# Mutating an antibody Fv against Escherichia coli YrhB

The starting design is an antibody Fv that sits across helices, strands and loops of YrhB, an uncharacterized Escherichia coli protein.

Target: MITYHDAFAKANHYLDDADLPVVITLHGRFSQGWYFCFEAREFLETGDEAARLAGNAPFIIDKDSGEIHSLGTAKPLEEYLQDYEIKKATFGLP

Starting design: VH: EVQLVQSGAEVKKPGESLKISCKGSGYIFIIYWIGWVRQMPGKGLEWMGIIIPLLSDIRYSPSFQGQVTISADKSITTAYLQWSSLKASDTAMYYCARIEENIENPFAHWGQGTLVTVSS VL: DIVMTQTPLSSPVTLGQPASISCRSSQSLVSLFGETDLYWLQQRPGQPPRLLIYEASYRLSGVPDRFSGSGAGTDFTLKISRVEAEDVGVYYCMQNFQRPATFGGGTKVEIK

Computed backbone of the complex, before any changes:
């Protein structure tokens, strides 16, 4: 099991490969780990809509495996998190 | 360097309005929660509420809901705490603090405080 | 709200001697992730609060190693192994496990 500190560091490393500077924005806990949203630094600093990222799907880090799982942009984050929770519970043993 | 600079001390009378400020610099202001803490004379610390400017998401501690207004102006990287009608019991020191989920530096950045004195 | 109870209210200490401050929460502060959302802050006279310890036991960078935190569940302790003049002030525990975050009542450390 990893810590929030380790998860946050891993999330930043995951984002280091972007073609332009990005920053973690919204992040927090959910029952199976941590979620992370991100955006272009330029947009956050300037407000220029032309700098806003497209297709920047949130991702999670699983608290047990430490693995990164990208979500999607087709529905609210909360629904993706719930889907992940249900899928993990279905494959887990009581 | 991350800095939070608060507006100066205030001396007010009961019933007057007041808006105090907390200007953040040295970081991307809009993606961090900023919280307000009250310290009544000779008393401990209590959280009043928090705001994240990116979303304009404001959350009050229950005892402060409806008693104060928290807001922010993203263009000047400034958070505000506001009373529409001050009471003598509002006499206190008020701090702003940056709330950060980074484990190494959570709650590590505080403003210098704003003393508010409300006396009849 | 989670109630945080600190003892003692005042801790007069001789320079160079240890000080021990207790904090008790009304419920467990351990998350589903095994993290303990318990913090210790120092407030020197006339200054804003300063974070010392996070996660019950981890020192913030730049905090002297004479400060140590311990405890789990509901019972936590901040220790100063050898009190120095600069350690005078009020110490607060704080939980951020459940909103609203809440502080303990504070413990004043002073030189006798």
């Amino acid at each position: 099991m990893i810590t929030y500190h380790d998860a946050f560091a891993k999330a930043n490393h995951y984002l280091d490969d972007a073609d332009l500077p990005v920053v973690i924005t919204l992040h927090g806990r959910f029952s199976q780990g941590w979620y992370f949203c991100f955006e272009a630094r330029e947009f956050l600093e300037t407000g220029d809509e032309a700098a806003r990222l497209a297709g920047n799907a949130p991702f999670i880090i699983d608290k047990d495996s430490g693995e990164i799982h990208s979500l999607g942009t087709a529905k609210p984050l909360e629904e993706y998190l719930q889907d992940y929770e249900i899928k993990k519970a279905t494959f887990g043993l009581p | 360097e991350v800095q939070l600079v608060q507006s100066g001390a205030e001396v007010k009378k009961p019933g007057e309005s007041l808006k105090i400020s907390c200007k953040g610099s040295g970081y991307i202001f809009i993606i961090y929660w900023i919280g307000w803490v009250r310290q009544m004379p000779g008393k401990g610390l209590e959280w009043m509420g928090i705001i994240i400017p990116l979303l304009s998401d404001i959350r009050y501690s229950p005892s402060f809901q409806g008693q104060v207004t928290i807001s922010a102006d993203k263009s000047i990287t400034t958070a505000y705490l506001q009373w529409s009608s001050l009471k003598a019991s509002d006499t206190a020191m008020y701090y702003c603090a940056r709330i950060e989920e980074n484990i190494e530096n959570p709650f590590a950045h505080w403003g210098q405080g704003t003393l508010v004195t409300v006396s009849s | 709200d989670i109630v945080m109870t600190q003892t003692p209210l005042s801790s007069p200490v001789t320079l160079g001697q240890p000080a021990s401050i207790s904090c008790r929460s009304s419920q467990s502060l351990v998350s589903l992730f095994g993290e303990t959302d318990l913090y210790w802050l120092q407030q020197r006279p006339g200054q804003p609060p300063r974070l010392l310890i996070y996660e019950a036991s981890y020192r913030l960078s730049g905090v002297p190693d004479r400060f140590s935190g311990s405890g789990a569940g509901t019972d936590f302790t901040l220790k100063i192994s050898r009190v120095e003049a600069e350690d005078v002030g009020v110490y607060y525990c704080m939980q951020n496990f459940q909103r609203p975050a809440t502080f303990g009542g504070g413990t004043k450390v002073e030189i006798k």

Every complex here is modelled, so structures and outcomes are predictions, not measurements. Binder residues carry HC (heavy chain) or LC (light chain), numbered sequentially along each chain; unprefixed residues are the target's.

HC Ile28, Ile30 and Ile31 in CDR-H1 cover target Val23, Thr25, Arg41, Leu44 and Glu45, and HC Leu55 in CDR-H2 meets Leu26. In CDR-H3, HC Ile103 touches Tyr4 and HC Glu104 hydrogen-bonds to His5. In CDR-L1, LC Phe33 lies against Trp34 and its neighbours, while LC Glu35 and LC Asp37 form salt bridges with Arg29.

## Round 1: HC Asn102Leu, LC Glu35Met

HC Asn102Leu with LC Glu35Met is predicted to weaken binding, so the start remains the running best. HC Asn102 has no steady contact to lose, but LC Glu35 holds Arg29 and the Tyr4 backbone. The mutant cannot be placed reliably; losing the negative charge beside Arg29 is a plausible cause.

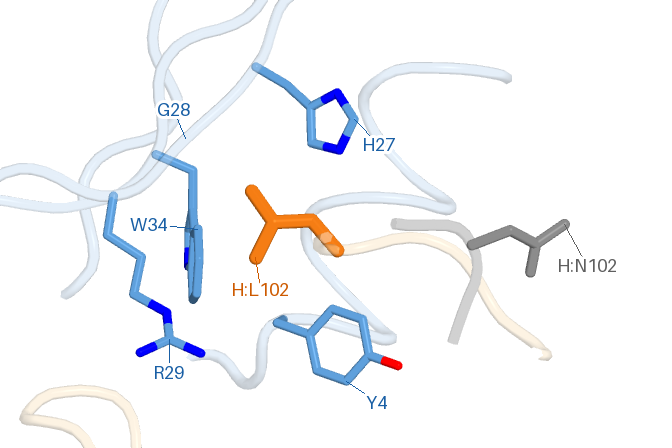
HC Asn102Leu near target Tyr4, His27 and Arg29, with the previous binder overlaid on the new pose (old side chain gray, new orange, target blue). These views use one predicted model apiece and draw its polar contacts as dashes; only those that persist from model to model count as bonds in the text.

## Round 2: HC Glu104Phe, LC Phe33Leu

HC Glu104Phe with LC Phe33Leu comes out ahead in the prediction and becomes the running best. HC Phe104 gives up the hydrogen bond to His5 but still packs there, perhaps avoiding the cost of burying a charge. The smaller LC Leu33 keeps phenylalanine's contacts with Arg29, Gly33, Trp34 and Lys63, and LC Ser31 now reaches Arg29. Either mutation could be responsible.

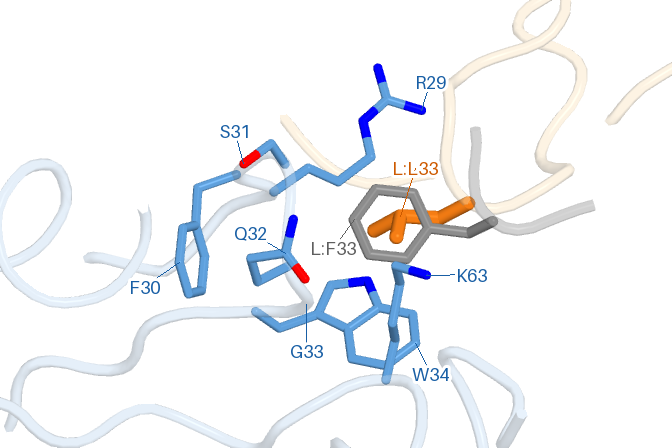
LC Phe33Leu among target Arg29, Gly33, Trp34 and Lys63.

## Round 3: HC Glu101Pro, LC Leu32Glu

HC Glu101Pro plus LC Leu32Glu is predicted to make little difference and is not kept. HC Pro101 turns a glancing contact with His27 into a backbone hydrogen bond, and LC Glu32 rests on target Ser31 as leucine does. Lost packing elsewhere, on His5 and His27, may offset any gain.

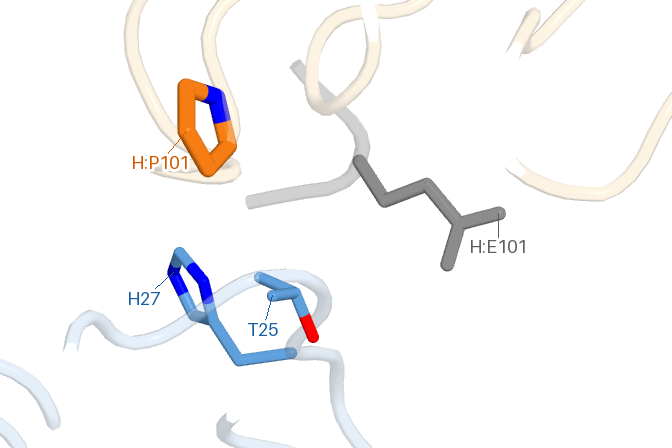
HC Glu101Pro beside target Thr25 and His27, with the previous binder overlaid.

## Round 4: HC Glu101Pro, HC Asn102Ser

Pairing HC Glu101Pro with HC Asn102Ser leaves the prediction level, and the running best stands. Proline packs against His27, which glutamate only grazes. Serine keeps asparagine's packing on Tyr4 and His27 but drops its His27 hydrogen bond, possibly an even trade.

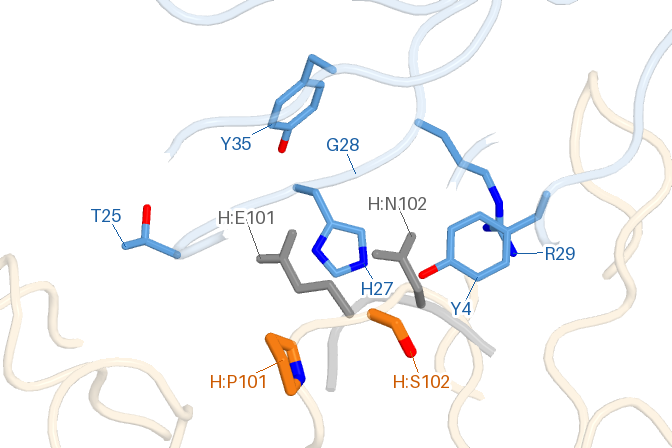
HC Glu101Pro and HC Asn102Ser near target Tyr4, Thr25 and His27.

## Round 5: HC Ile103Phe, HC Phe104Ser

HC Ile103Phe with HC Phe104Ser is predicted to be harmful and is dropped. HC position 103 moves from Tyr4 to Arg29, HC position 104 moves from His5 to Tyr4, and HC Ile30 leaves Leu44. New LC hydrogen bonds to Arg29 and His5 apparently fail to compensate; serine may be too small to replace the ring.

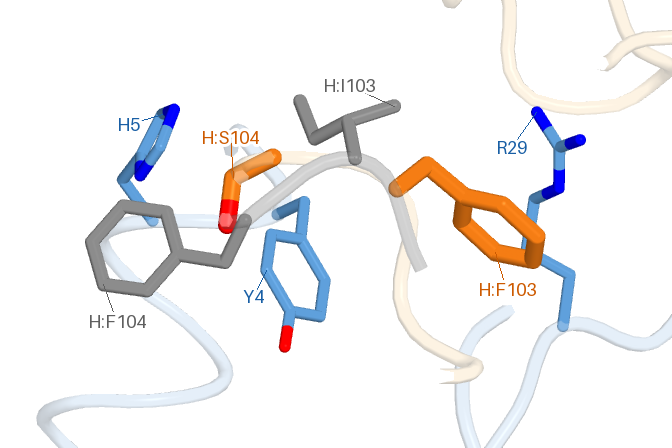
HC Ile103Phe and HC Phe104Ser with target Tyr4, His5 and Arg29.

## Round 6: HC Ile52Tyr, HC Glu101Pro

Together, HC Ile52Tyr and HC Glu101Pro are predicted to strengthen binding, and both carry forward. Where isoleucine only brushes Leu26, tyrosine packs against it and hydrogen-bonds to the strand backbone at Thr25 and Leu26. HC Leu54 gains Leu44 while HC Leu55 loosens from Leu26. Proline makes no lasting contact here and appears in two neutral pairs, so tyrosine is the likelier contributor, though untested alone.

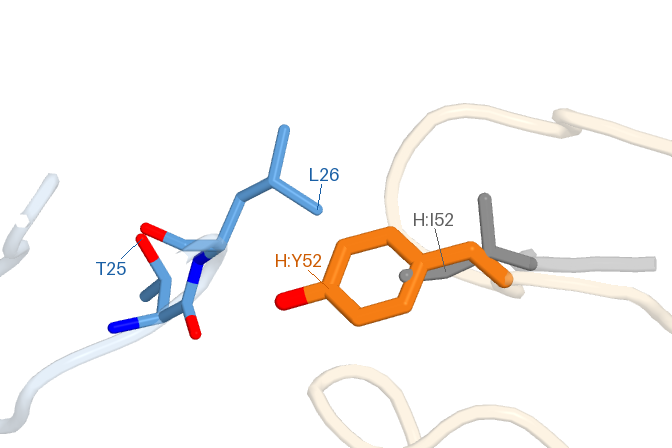
HC Ile52Tyr beside target Thr25 and Leu26.

## Round 7: HC Asn102Ser

HC Asn102Ser alone is predicted to be harmless but no help, and is not kept. Asparagine's backbone hydrogen bond to Tyr4 gives way to a hydrogen bond and packing from serine, suggesting that either small polar residue serves.

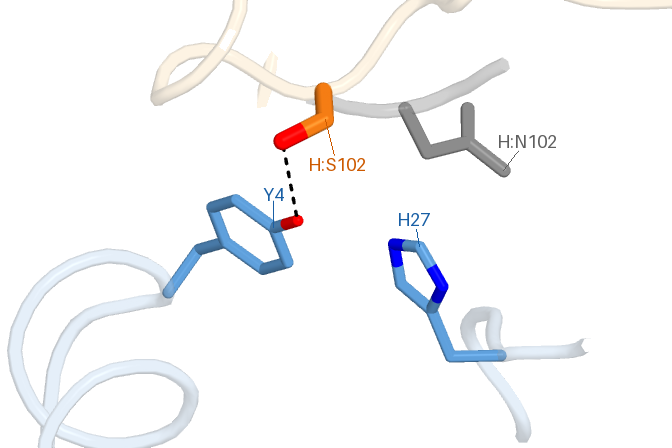
HC Asn102Ser near target Tyr4 and His27, with the previous binder overlaid.

## Round 8: HC Ile28Lys, LC Glu35Trp

HC Ile28Lys with LC Glu35Trp comes out far behind in the prediction and is discarded. Without a dependable pose, only the old contacts offer clues. HC Ile28 lies on Val23, Arg41, Leu44 and Glu45, packing that a charged lysine may disrupt, and bulky, neutral tryptophan cannot reproduce the salt bridge to Arg29.

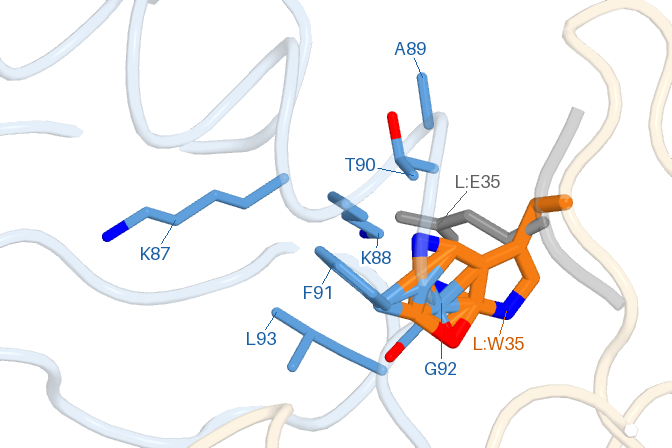
LC Glu35Trp with target Lys87 through Leu93, with the previous binder overlaid.

## Round 9: HC Asp57Ser, HC Asn102Ser

Predicted binding is about unchanged by HC Asp57Ser plus HC Asn102Ser, and neither is retained. HC position 57 has no steady target contact with either side chain, so it probably matters little. HC Ser102 packs against Tyr4 in place of the backbone hydrogen bond.

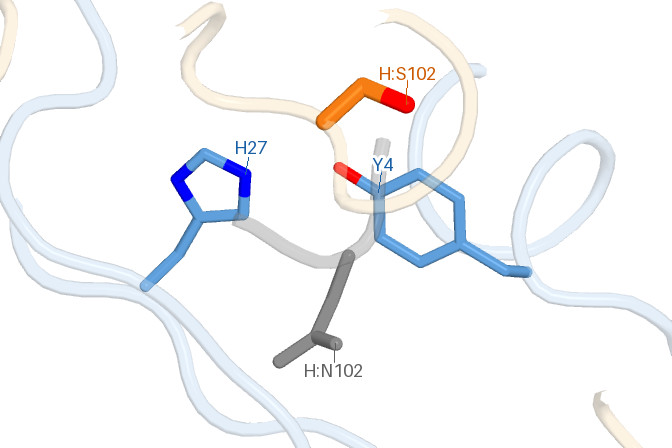
HC Asn102Ser beside target Tyr4 and His27, with the previous binder overlaid.

## Round 10: HC Leu54Gln, HC Leu55Tyr

HC Leu54Gln with HC Leu55Tyr is predicted to weaken binding and is set aside. Polar glutamine hardly reaches Thr25 and Leu44, which leucine covers. HC Tyr55 packs more fully on Leu26, but HC Tyr52 loses its hydrogen bond to that residue's backbone. The losses seem to outweigh the gain.

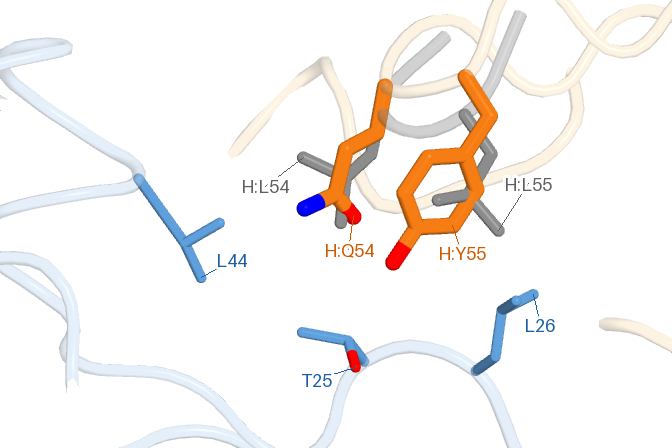
HC Leu54Gln and HC Leu55Tyr with target Thr25, Leu26 and Leu44.

## Round 11: HC Ile31Val, HC Leu55Glu

HC Ile31Val with HC Leu55Glu falls behind the running best in the prediction. The contacts at these positions do not explain why: valine still meets Thr25 and Leu44, and glutamate skims Leu26 as leucine does. Elsewhere, HC Ile103 leaves Tyr4.

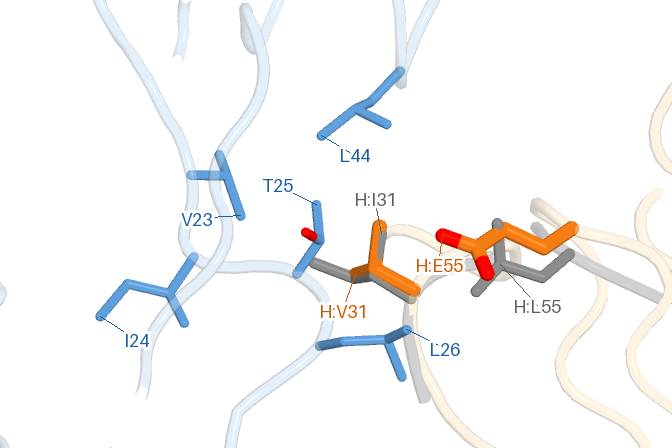
HC Ile31Val and HC Leu55Glu near target Val23, Thr25, Leu26 and Leu44.

## Round 12: HC Glu100His, HC Phe104Gln

HC Glu100His with HC Phe104Gln is predicted to be very harmful and is dropped. No trustworthy pose emerges. Removing the ring from His5 may be costly, consistent with round 5. HC Glu100 has no steady target contact but could support the loop's shape.

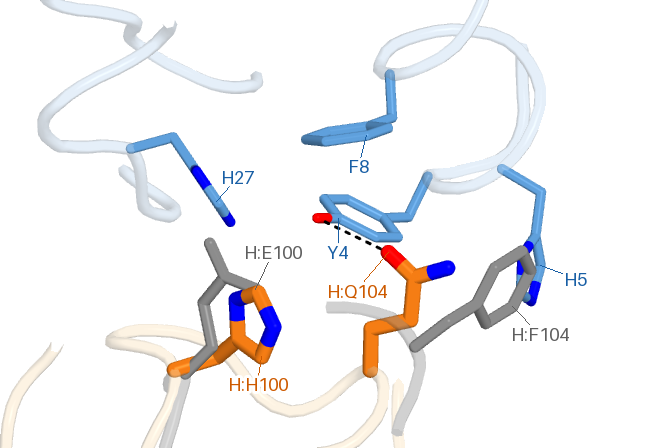
HC Glu100His and HC Phe104Gln with target Tyr4, His5, Phe8 and His27.

## Round 13: HC Asn102Tyr, LC Glu35Ser

HC Asn102Tyr with LC Glu35Ser probably comes out behind in the prediction, and the running best holds. Tyrosine exchanges the backbone hydrogen bond to Tyr4 for packing across Tyr4, Gly28 and Arg29. Serine reduces the Arg29 salt bridge to a hydrogen bond, again suggesting that the charge matters.

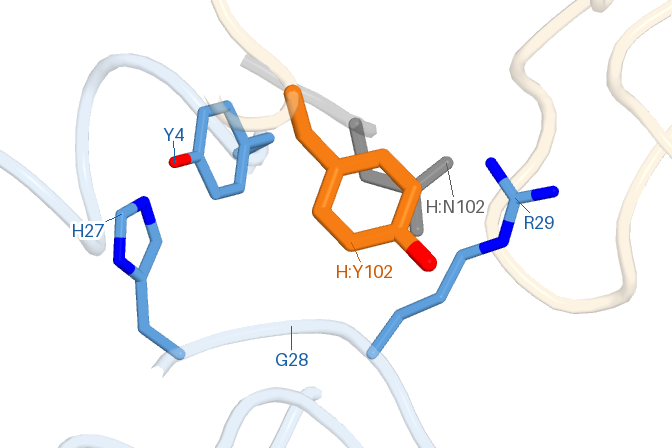
HC Asn102Tyr among target Tyr4, His27, Gly28 and Arg29.

## Round 14: HC Asn102Ser, LC Leu32Glu

HC Asn102Ser with LC Leu32Glu is predicted to be helpful and becomes the running best. Serine replaces the backbone hydrogen bond to Tyr4 with packing, and glutamate keeps leucine's contact with target Ser31. Serine alone is neutral in round 7, which points to glutamate, perhaps a better match for that polar loop. Given round 3, its benefit may depend on the surrounding sequence.

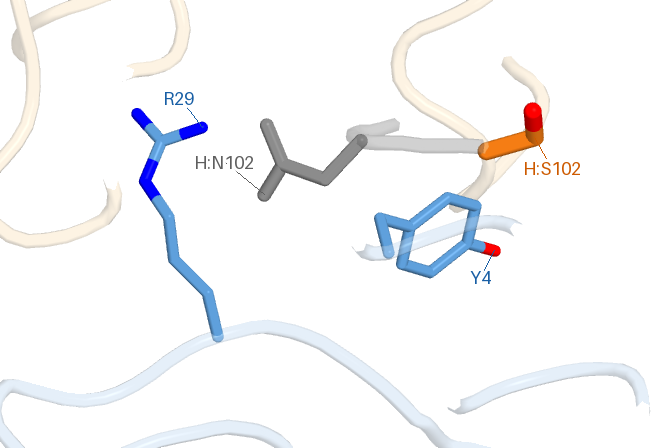
HC Asn102Ser near target Tyr4 and Arg29.

## Round 15: HC Pro106Ala

HC Pro106Ala is predicted to strengthen binding and is kept. Neither residue steadily touches the target, so the effect is presumably indirect, with alanine freeing the CDR-H3 backbone. HC Pro101 gains a backbone hydrogen bond to Tyr4, HC Ile28 reaches Leu44 and HC Ile31 reaches Val23, while HC Ser102 leaves Tyr4 and HC Phe104 leaves His5.

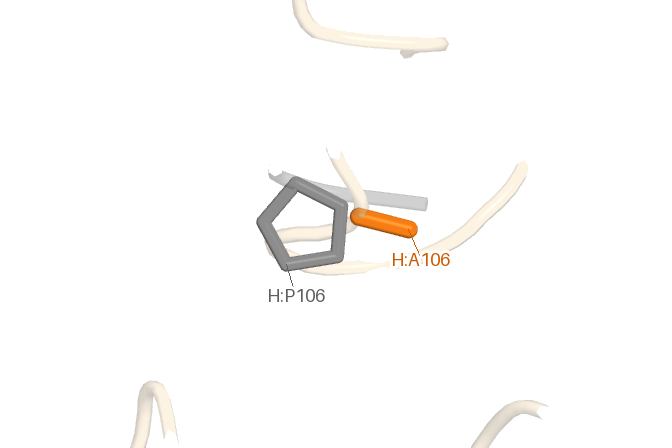
HC Pro106Ala, with no target residue near enough to draw.

## The final design

The round 15 design is the overall best, far ahead of the start in the prediction and with a confidently modelled interface. It carries HC Ile52Tyr, Glu101Pro, Asn102Ser, Glu104Phe and Pro106Ala, plus LC Leu32Glu and Phe33Leu.

Final design: VH: EVQLVQSGAEVKKPGESLKISCKGSGYIFIIYWIGWVRQMPGKGLEWMGIIYPLLSDIRYSPSFQGQVTISADKSITTAYLQWSSLKASDTAMYYCARIEPSIFNAFAHWGQGTLVTVSS VL: DIVMTQTPLSSPVTLGQPASISCRSSQSLVSELGETDLYWLQQRPGQPPRLLIYEASYRLSGVPDRFSGSGAGTDFTLKISRVEAEDVGVYYCMQNFQRPATFGGGTKVEIK

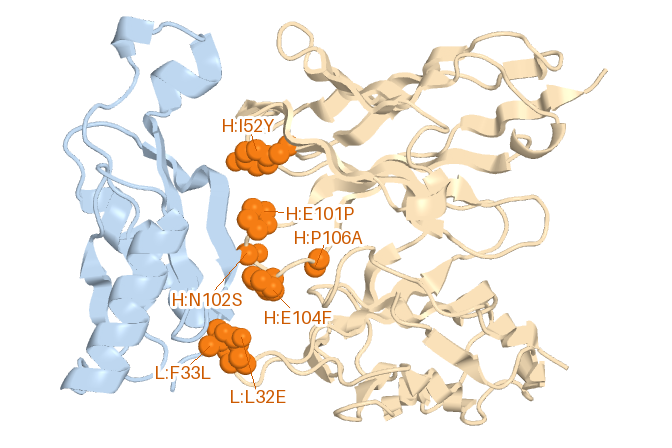
The final complex, with YrhB pale blue, the binder pale orange and side chains that differ from the start as orange spheres.

## What YrhB wants from a binder

The predictions favor aliphatic side chains at HC positions 28, 30, 31 and 54 around target Leu44, with HC Tyr52 bonding to the Thr25 and Leu26 backbone and HC Leu55 alongside. In CDR-H3 they favor HC Phe104, which ends up against Tyr4, Gly28 and Arg29, and alanine over proline at HC position 106. HC Pro101 and a small polar residue at HC position 102 fit beside Phe8.

Around Arg29, the favored arrangement is two acids, LC Glu35 and LC Asp37, with a hydrogen bond from LC Ser31. LC Leu33 covers Trp34, and LC Glu32 bonds to the backbone of target Ser31.

The predictions discourage removing the charge at LC position 35, placing polar residues at HC position 104, and making the aliphatic patch smaller or more polar. These cautions all come from paired mutations, so each position's share remains an inference.